Scientist: A histidine on a strand, just past a proline, marks our site on the bifunctional DNA primase/polymerase-like protein from Streptomyces.

The target is: MTAVAGDHPHPAPHRHHAPPPVARLTFAPHTDTARRIDGVWWPHSADLLAELPELLTALPFDWPRITHATVNGKAWPALPAHILVEGHVVRLRRTTGRPGPDTVCLVSMGHGRWDLLIIPPGIPEPAGVRMMAQMARTGELTPA

The starting minibinder, 65 residues long, is: SKHEELLKNNFVALDIDEDGKLTLIAATPKARKFARFFKKKYDGKPKSEEEIVERFEKDFREFFA

Modelled complex:
């Protein structure tokens, strides 16, 4: 018998009444100099409506409330204009140019802006884990 | 808590067209019930998008309170 369960956590087979998976999110180390990219987000799927609420709920507790999220419309062609997350509205915007297709821009009006690189959900798990660890350690990603 | 789980599991998306017609997307039964409630209340009303979005947030909080 193959060790199907019990070696270490496995993804749940199907989501029906279970909570959604926690967002995979890592931030660059703190510096005194502003960064162009503040961290990485590795969604579990290409379904932005399912994934954005998980990202927004996984942000650090001490961040101001995010009011806007901007993605590239080429990468995310079907996006509603508003989504309610944790009892407040986040306005979703699509751009045709900047930021590029691999970035999400999060804004708290009057407080700040954070740019996250998006790791494609379909890459092999070892590569995704490596990229997350590299961001956490150095604040930079090496081109694959 | 149950309240935090309800908020996390019950996201609702909203689009408003130029005629004020609402399109709502929701994945859970309770979120869909809210979406139907909100659409019935505001669909096609002569209110600005900003006003509808403000009420979207307020009504959601009240509905899930």
């Amino acid at each position: 018998m193959t060790a199907v369960a019990g070696d270490h956590p496995h993804p749940a087979p199907h989501r029906h009444h279970a909570p959604p998976p926690v967002a995979r999110l890592t931030f660059a180390p703190h510096t005194d100099t502003a960064r162009r990219i503040d961290g990485v987000w590795w969604p579990h799927s290409a379904d932005l409506l399912a994934e954005l609420p998980e990202l927004l709920t996984a942000l650090p507790f001490d961040w101001p409330r995010i009011t806007h999220a901007t993605v590239n419309g080429k990468a995310w062609p079907a996006l509603p204009a508003h989504i309610l997350v944790e009892g407040h509205v986040v306005r979703l915007r699509r751009t045709t140019g900047r930021p590029g297709p691999d970035t999400v821009c999060l804004v708290s009006m009057g407080h700040g802006r954070w740019d996250l690189l998006i790791i494609p959900p379909g890459i092999p798990e070892p590569a995704g884990v490596r990229m997350m660890a590299q961001m956490a350690r150095t604040g930079e990603l090496t081109p694959a | 808590s149950k309240h935090e789980e309800l908020l996390k599991n019950n996201f609702v998306a909203l689009d408003i067209d130029e005629d004020g017609k609402l399109t709502l997307i929701a994945a859970t039964p309770k979120a869909r019930k809210f979406a139907r409630f909100f659409k019935k209340k505001y669909d096609g009303k002569p209110k600005s998008e900003e006003e509808i979005v403000e009420r979207f947030e307020k009504d959601f909080r009240e509905f899930f309170a």

Colleague: All structures and binding outcomes here come from computation, not measurement. Each variant is compared with the reference, the best design so far. That is initially the starting design, which has no reliably predicted position on the target.

Scientist: Does L14N, in the binder's first strand, weaken binding?

Colleague: Yes, predicted binding is weaker. Asparagine generally suits strands less well than leucine, but neither design docks reliably, so contacts cannot explain the loss.

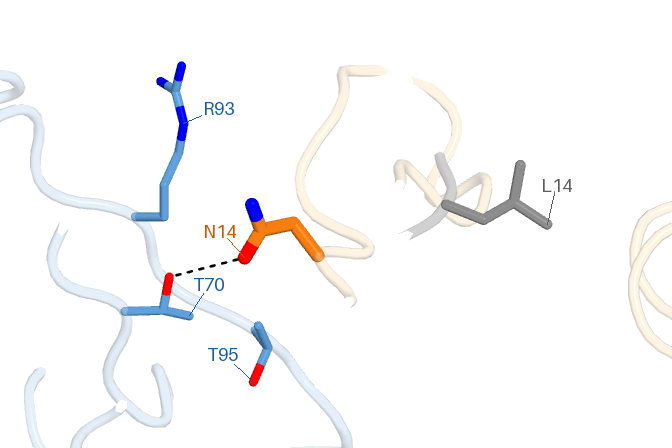
L14N near target T70, R93 and T95, with the old binder overlaid on the new pose, the old side chain gray, the new one orange and target residues blue. Only one of the repeated predictions is pictured each time, with dashes for its possible hydrogen bonds; the text follows the consensus of the predictions, so the two can differ.

Scientist: What is the expected outcome of I25Y in the second strand together with V53Y in the third helix?

Colleague: Probably diminished binding. The placement stays uncertain, and neither tyrosine can be blamed individually.

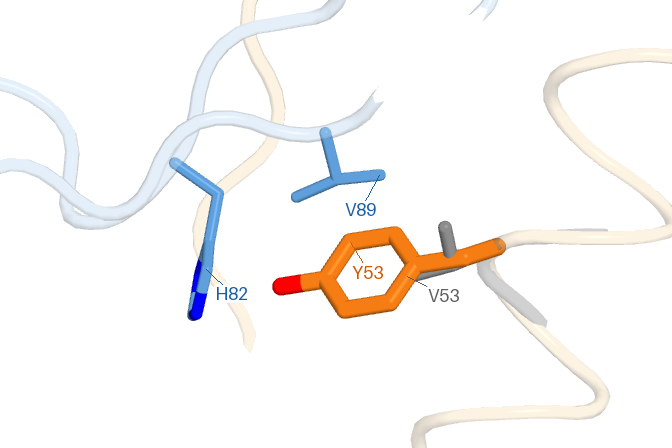
V53Y near target H82 and V89, with the old binder overlaid on the new pose.

Scientist: Is binding lower or higher after L7I, in the first helix?

Colleague: Lower, as modelled. Isoleucine branches near the backbone and may suit the helix less well, though there are no dependable contacts to consult.

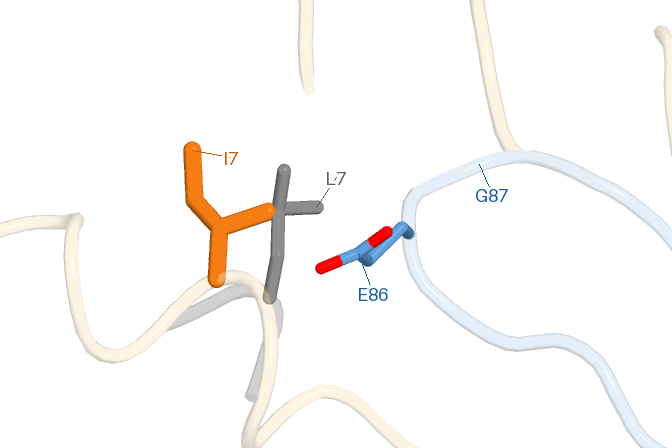
L7I near target E86 and G87.

Scientist: Does pairing I25L with R61E, in the third helix, make a weaker binder?

Colleague: Yes, it is predicted to. One swap reshapes a hydrophobic side chain and the other reverses a charge, but their effects cannot be separated, and the docking remains unresolved.

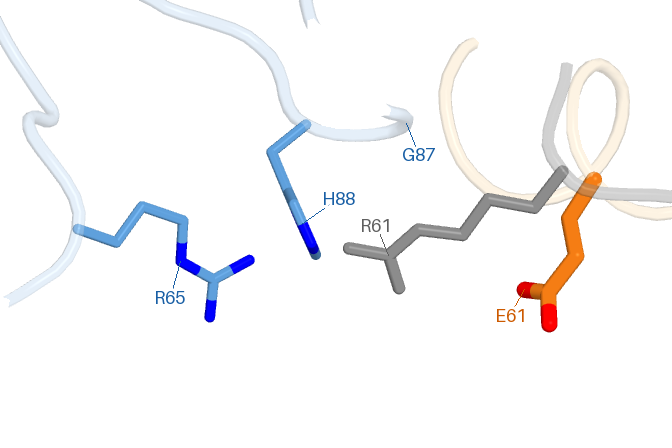
R61E near target R65, G87 and H88.

Scientist: What should we expect from D15N, in the first strand?

Colleague: Probably improved binding, and this variant becomes the reference. A credible pose appears, with binder N15 resting against target P80 and hydrogen bonding to the backbone of target A81. Trading a negative charge for an amide that can donate hydrogen bonds may help this particular design settle.

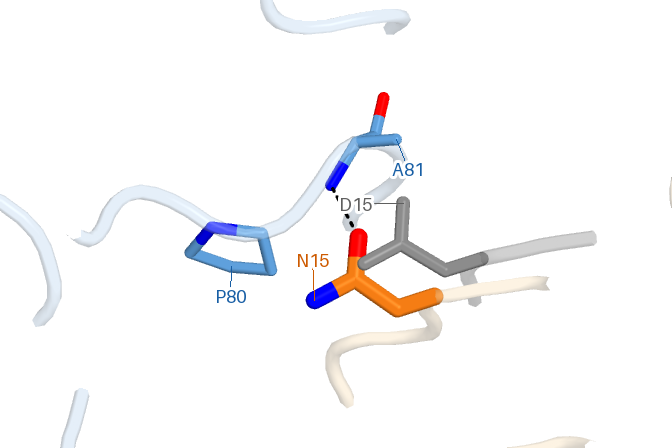
D15N beside target P80 and A81.

Scientist: Is binding lower or higher with F11I, in the loop before that strand?

Colleague: Higher, by prediction, so the reference now carries D15N and F11I. Both side chains touch target P53 and I83. Since the partners are unchanged, I can only infer that compact isoleucine fits this hydrophobic patch better than a ring.

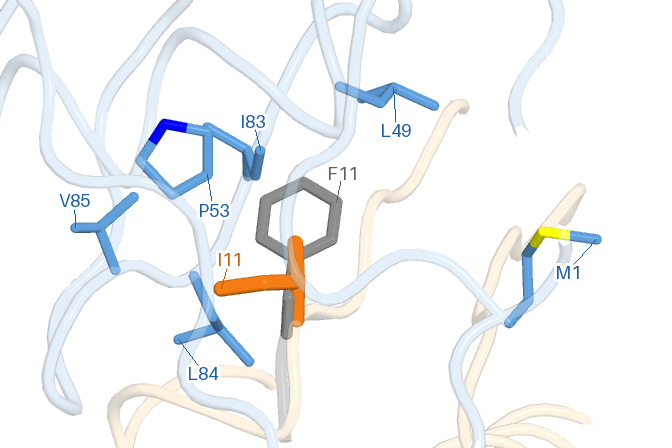
F11I among target residues including L49, P53 and I83.

Scientist: Does L7H weaken the binder's hold?

Colleague: Yes, the computed binding is weaker. Binder L7 lies against target E86, while histidine finds no lasting partner. Binder K8 also loses target T57, and binder R61 comes near the similarly positive target R65, so lost packing and repulsion may both contribute.

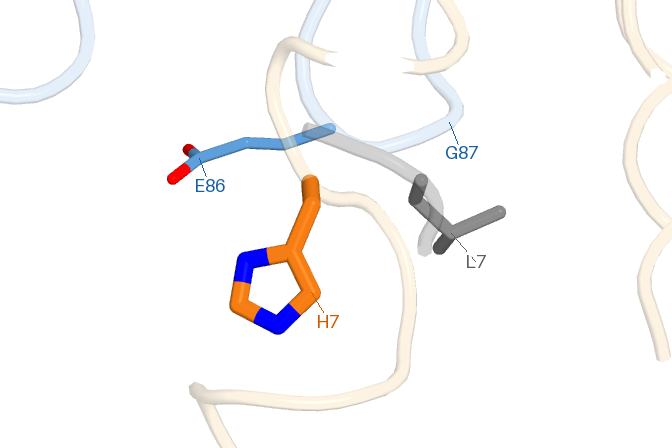
L7H near target E86 and G87.

Scientist: What is the expected effect of R61P?

Colleague: Probably greatly diminished binding. Binder R61 touches target G87 and hydrogen bonds to its backbone. With proline, the binder no longer docks reliably, plausibly because proline lacks arginine's donor groups and disrupts the helix.

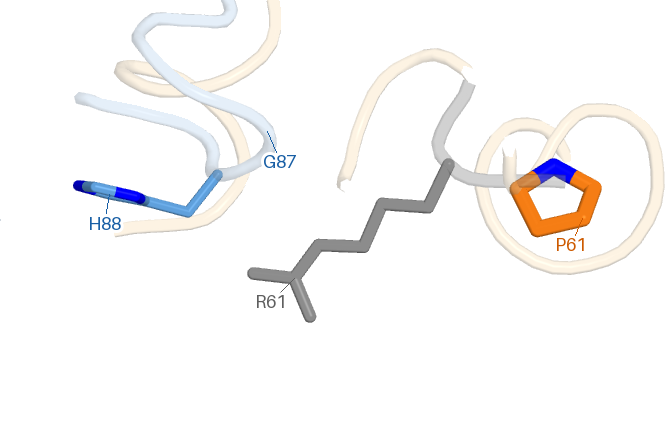
R61P near target G87 and H88, with the variant overlaid on the earlier pose.

Scientist: Does binding come out lower or higher after L14F?

Colleague: Neither; it is predicted to be essentially the same, and leucine stays. Binder L14 pairs backbone to backbone with target H82. Phenylalanine keeps that bond, engages H82 further and adds pairing with target A81. As the pose shifts, binder E49 gains contact with H82, but binder V53 loses it and binder K8 leaves target T57. The gains and losses may cancel.

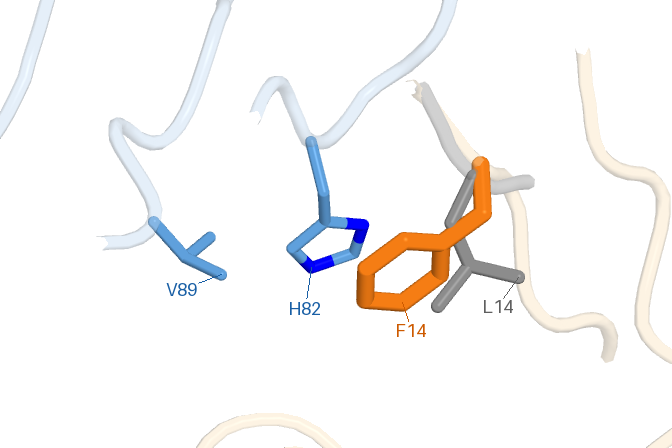
L14F beside target H82 and V89.

Scientist: Does F56W, in the third helix, make binding weaker?

Colleague: Yes, far weaker in the prediction. Binder F56 sits against the hydrophobic L84 and V89 of the target, whereas the tryptophan variant has no dependable placement. The larger ring may not fit there.

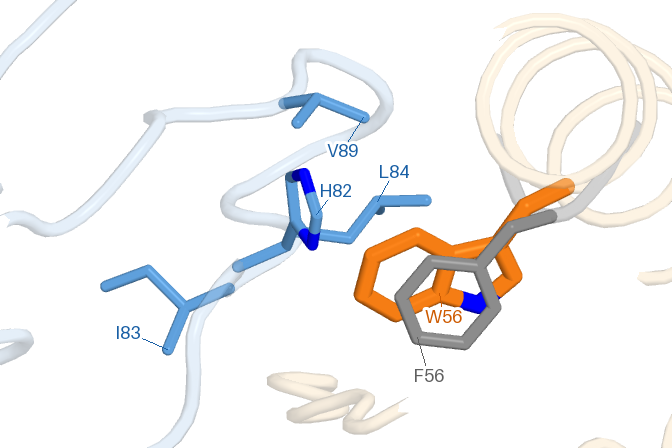
F56W near target H82, I83, L84 and V89.

Scientist: What outcome is expected for F34I, in the second helix?

Colleague: Probably much poorer binding, with no clear docking. Binder F34 only grazes target L84, so that contact hardly explains the drop. The ring may instead support the binder's own fold.

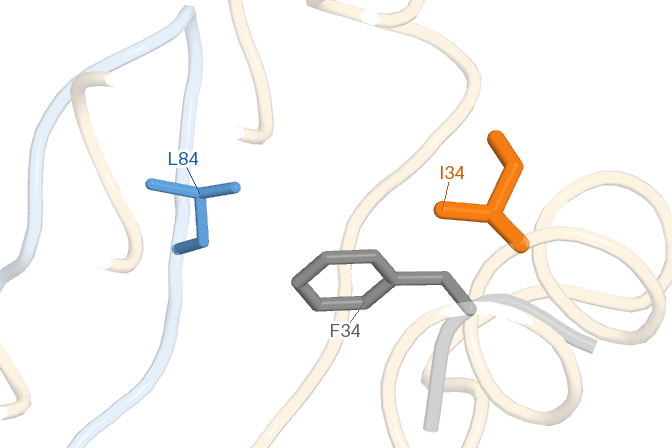
F34I near target L84.

Scientist: Is binding lower or higher after I25W plus A27N, in the second strand and the loop after it?

Colleague: Far higher, as predicted, and both swaps join the reference. Binder I25 touches target L49, whereas W25 spreads across target M1, T2, A3, H10 and P80 and hydrogen bonds to the H10 backbone. Binder N27 reaches M1, where alanine has no consistent partner.

The pose shifts too. Binder L24 pairs its backbone with target V4, binder I11 gains target M1, and binder K8 trades target T57 for E86. Engaging the target's N-terminal stretch probably explains the gain, but this variant cannot apportion credit between the swaps.

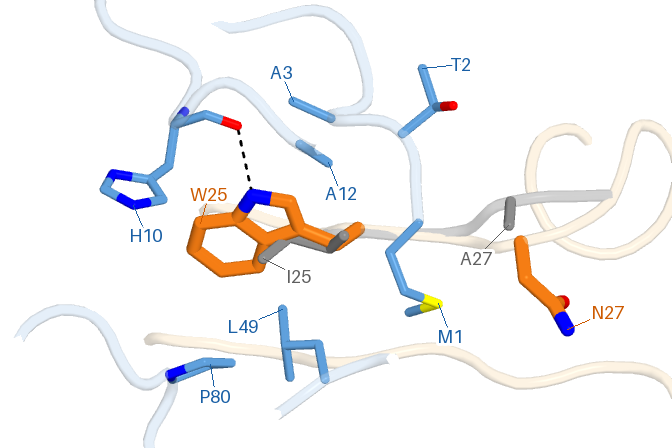
I25W and A27N near target M1, T2, A3, H10 and P80, with the old binder overlaid on the new pose.

Scientist: Does A13L, in the first strand, give a weaker binder?

Colleague: Yes, weaker as modelled. Binder A13 meets target P80 and I83, and leucine adds target M1 and L49. However, binder L7, I11 and E57 lose target G87, I83 and L84, respectively. The extra bulk seems to prop neighboring surfaces apart.

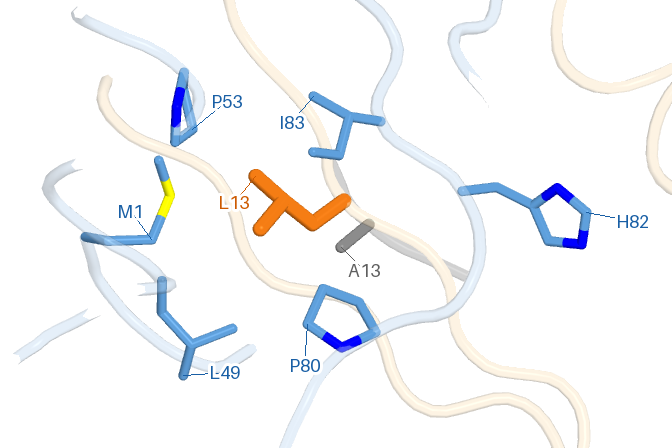
A13L among target residues including M1, L49, P80 and I83.

Scientist: What is expected of F34D?

Colleague: Probably sharply diminished binding. The light touch on target L84 gives way to an uncertain pose. With both a smaller hydrophobic residue and a charged one faring badly, a structural role for the ring looks plausible.

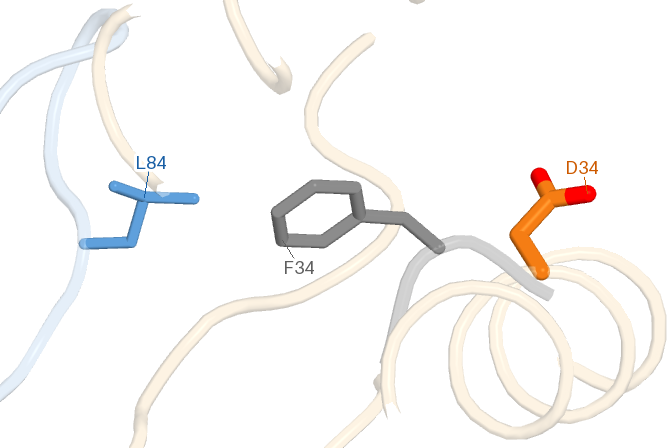
F34D near target L84.

Scientist: Does I11L leave binding lower or higher?

Colleague: Lower, the prediction says. Binder I11 contacts target M1, P53 and I83, while leucine keeps only P53. The two are the same size, and phenylalanine also trails isoleucine, so the branching pattern appears to matter.

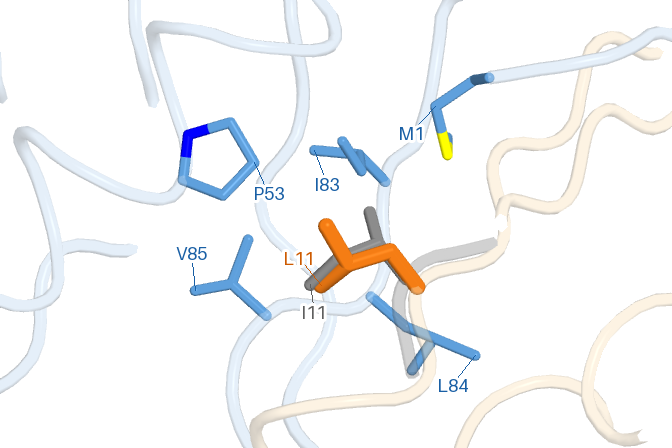
I11L among target residues including M1, P53 and I83.

Scientist: Does V12E, in the first strand, weaken binding?

Colleague: Yes, predicted binding falls steeply. Binder V12 pairs with target L84 through their backbones, and with glutamate no reliable pose remains. Although that bond needs no side chain, valine favors strands and may hold the backbone in a shape that charged glutamate unsettles.

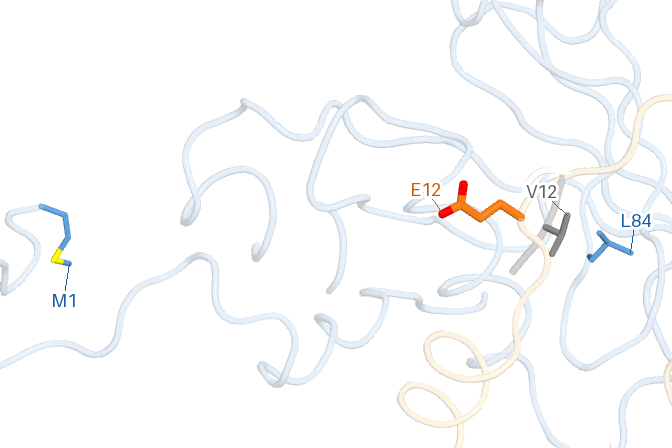
V12E near target M1 and L84.

Scientist: What is the expected outcome of W25F?

Colleague: Probably unchanged binding, so tryptophan stays. Phenylalanine keeps target M1, A3 and P80 and adds L49, while losing T2 and H10, hydrogen bond included. That bond therefore seems dispensable. An aromatic ring may suffice here, though it is no guarantee, given the earlier variant combining I25Y with V53Y.

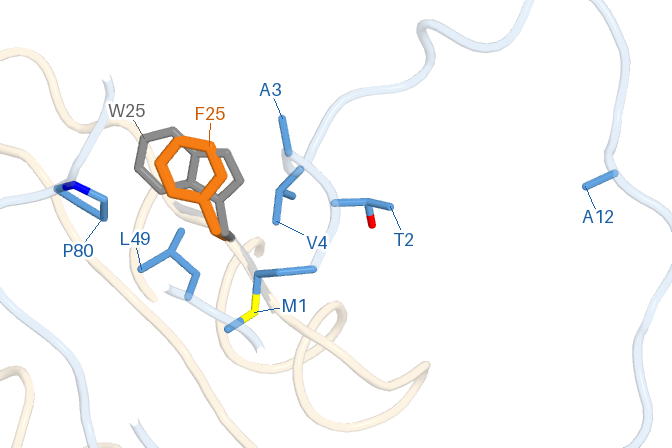
W25F among target residues including M1, A3, L49 and P80.

Scientist: Is binding lower or higher after N15D, which restores the starting residue?

Colleague: Neither; computed binding is about the same, and asparagine stays. Aspartate also touches target P80 and hydrogen bonds to the backbone of target A81, although binder W25 loses its packing against target H10. The earlier benefit of D15N thus seems to depend on context, and these contacts do not explain it.

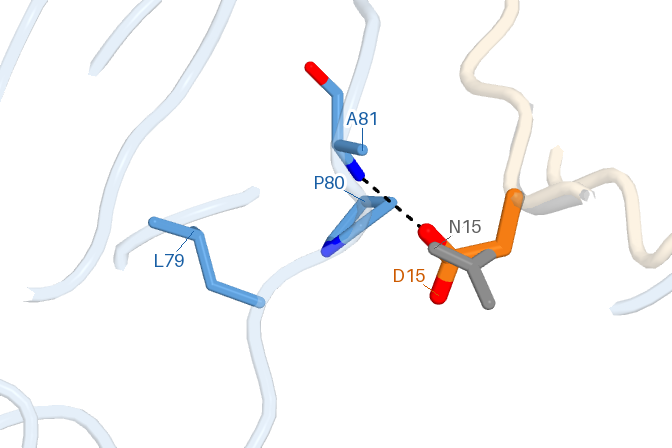
N15D beside target L79, P80 and A81.

Scientist: Which design is best overall?

Colleague: The one carrying F11I, D15N, I25W and A27N, which is predicted to bind far better than the start, with a confidently modelled interface.

Its sequence is: SKHEELLKNNIVALNIDEDGKLTLWANTPKARKFARFFKKKYDGKPKSEEEIVERFEKDFREFFA

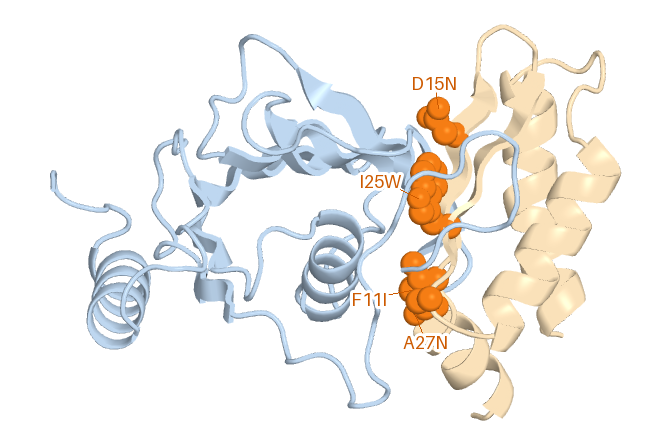
The whole final complex, with the target pale blue, the binder pale orange and side chains that differ from the start as orange spheres.

Scientist: So what does this target want from a binder?

Colleague: The predictions favor backbone pairing in two places: binder V12 and L14 along target A81, H82 and L84, and binder L24 and A26 along target V4 and T2.

Around that pairing, they favor close-fitting binder side chains. These are isoleucine at 11 against target M1, P53 and I83, strand-forming valine at 12, and small alanine at 13. Leucine or phenylalanine serves at 14. Tryptophan or phenylalanine at 25, alongside N27, covers the target's N-terminus and P80, and in the final setting position 15 accepts asparagine or aspartate.

In the binder's helices, they favor L7 against target E86 and G87, F56 against target L84 and V89, R61 bonding to the backbone of target G87, and F34, perhaps as internal support. They disfavor extra bulk at 13 or 56, glutamate at 12, proline at 61, and isoleucine or aspartate at 34.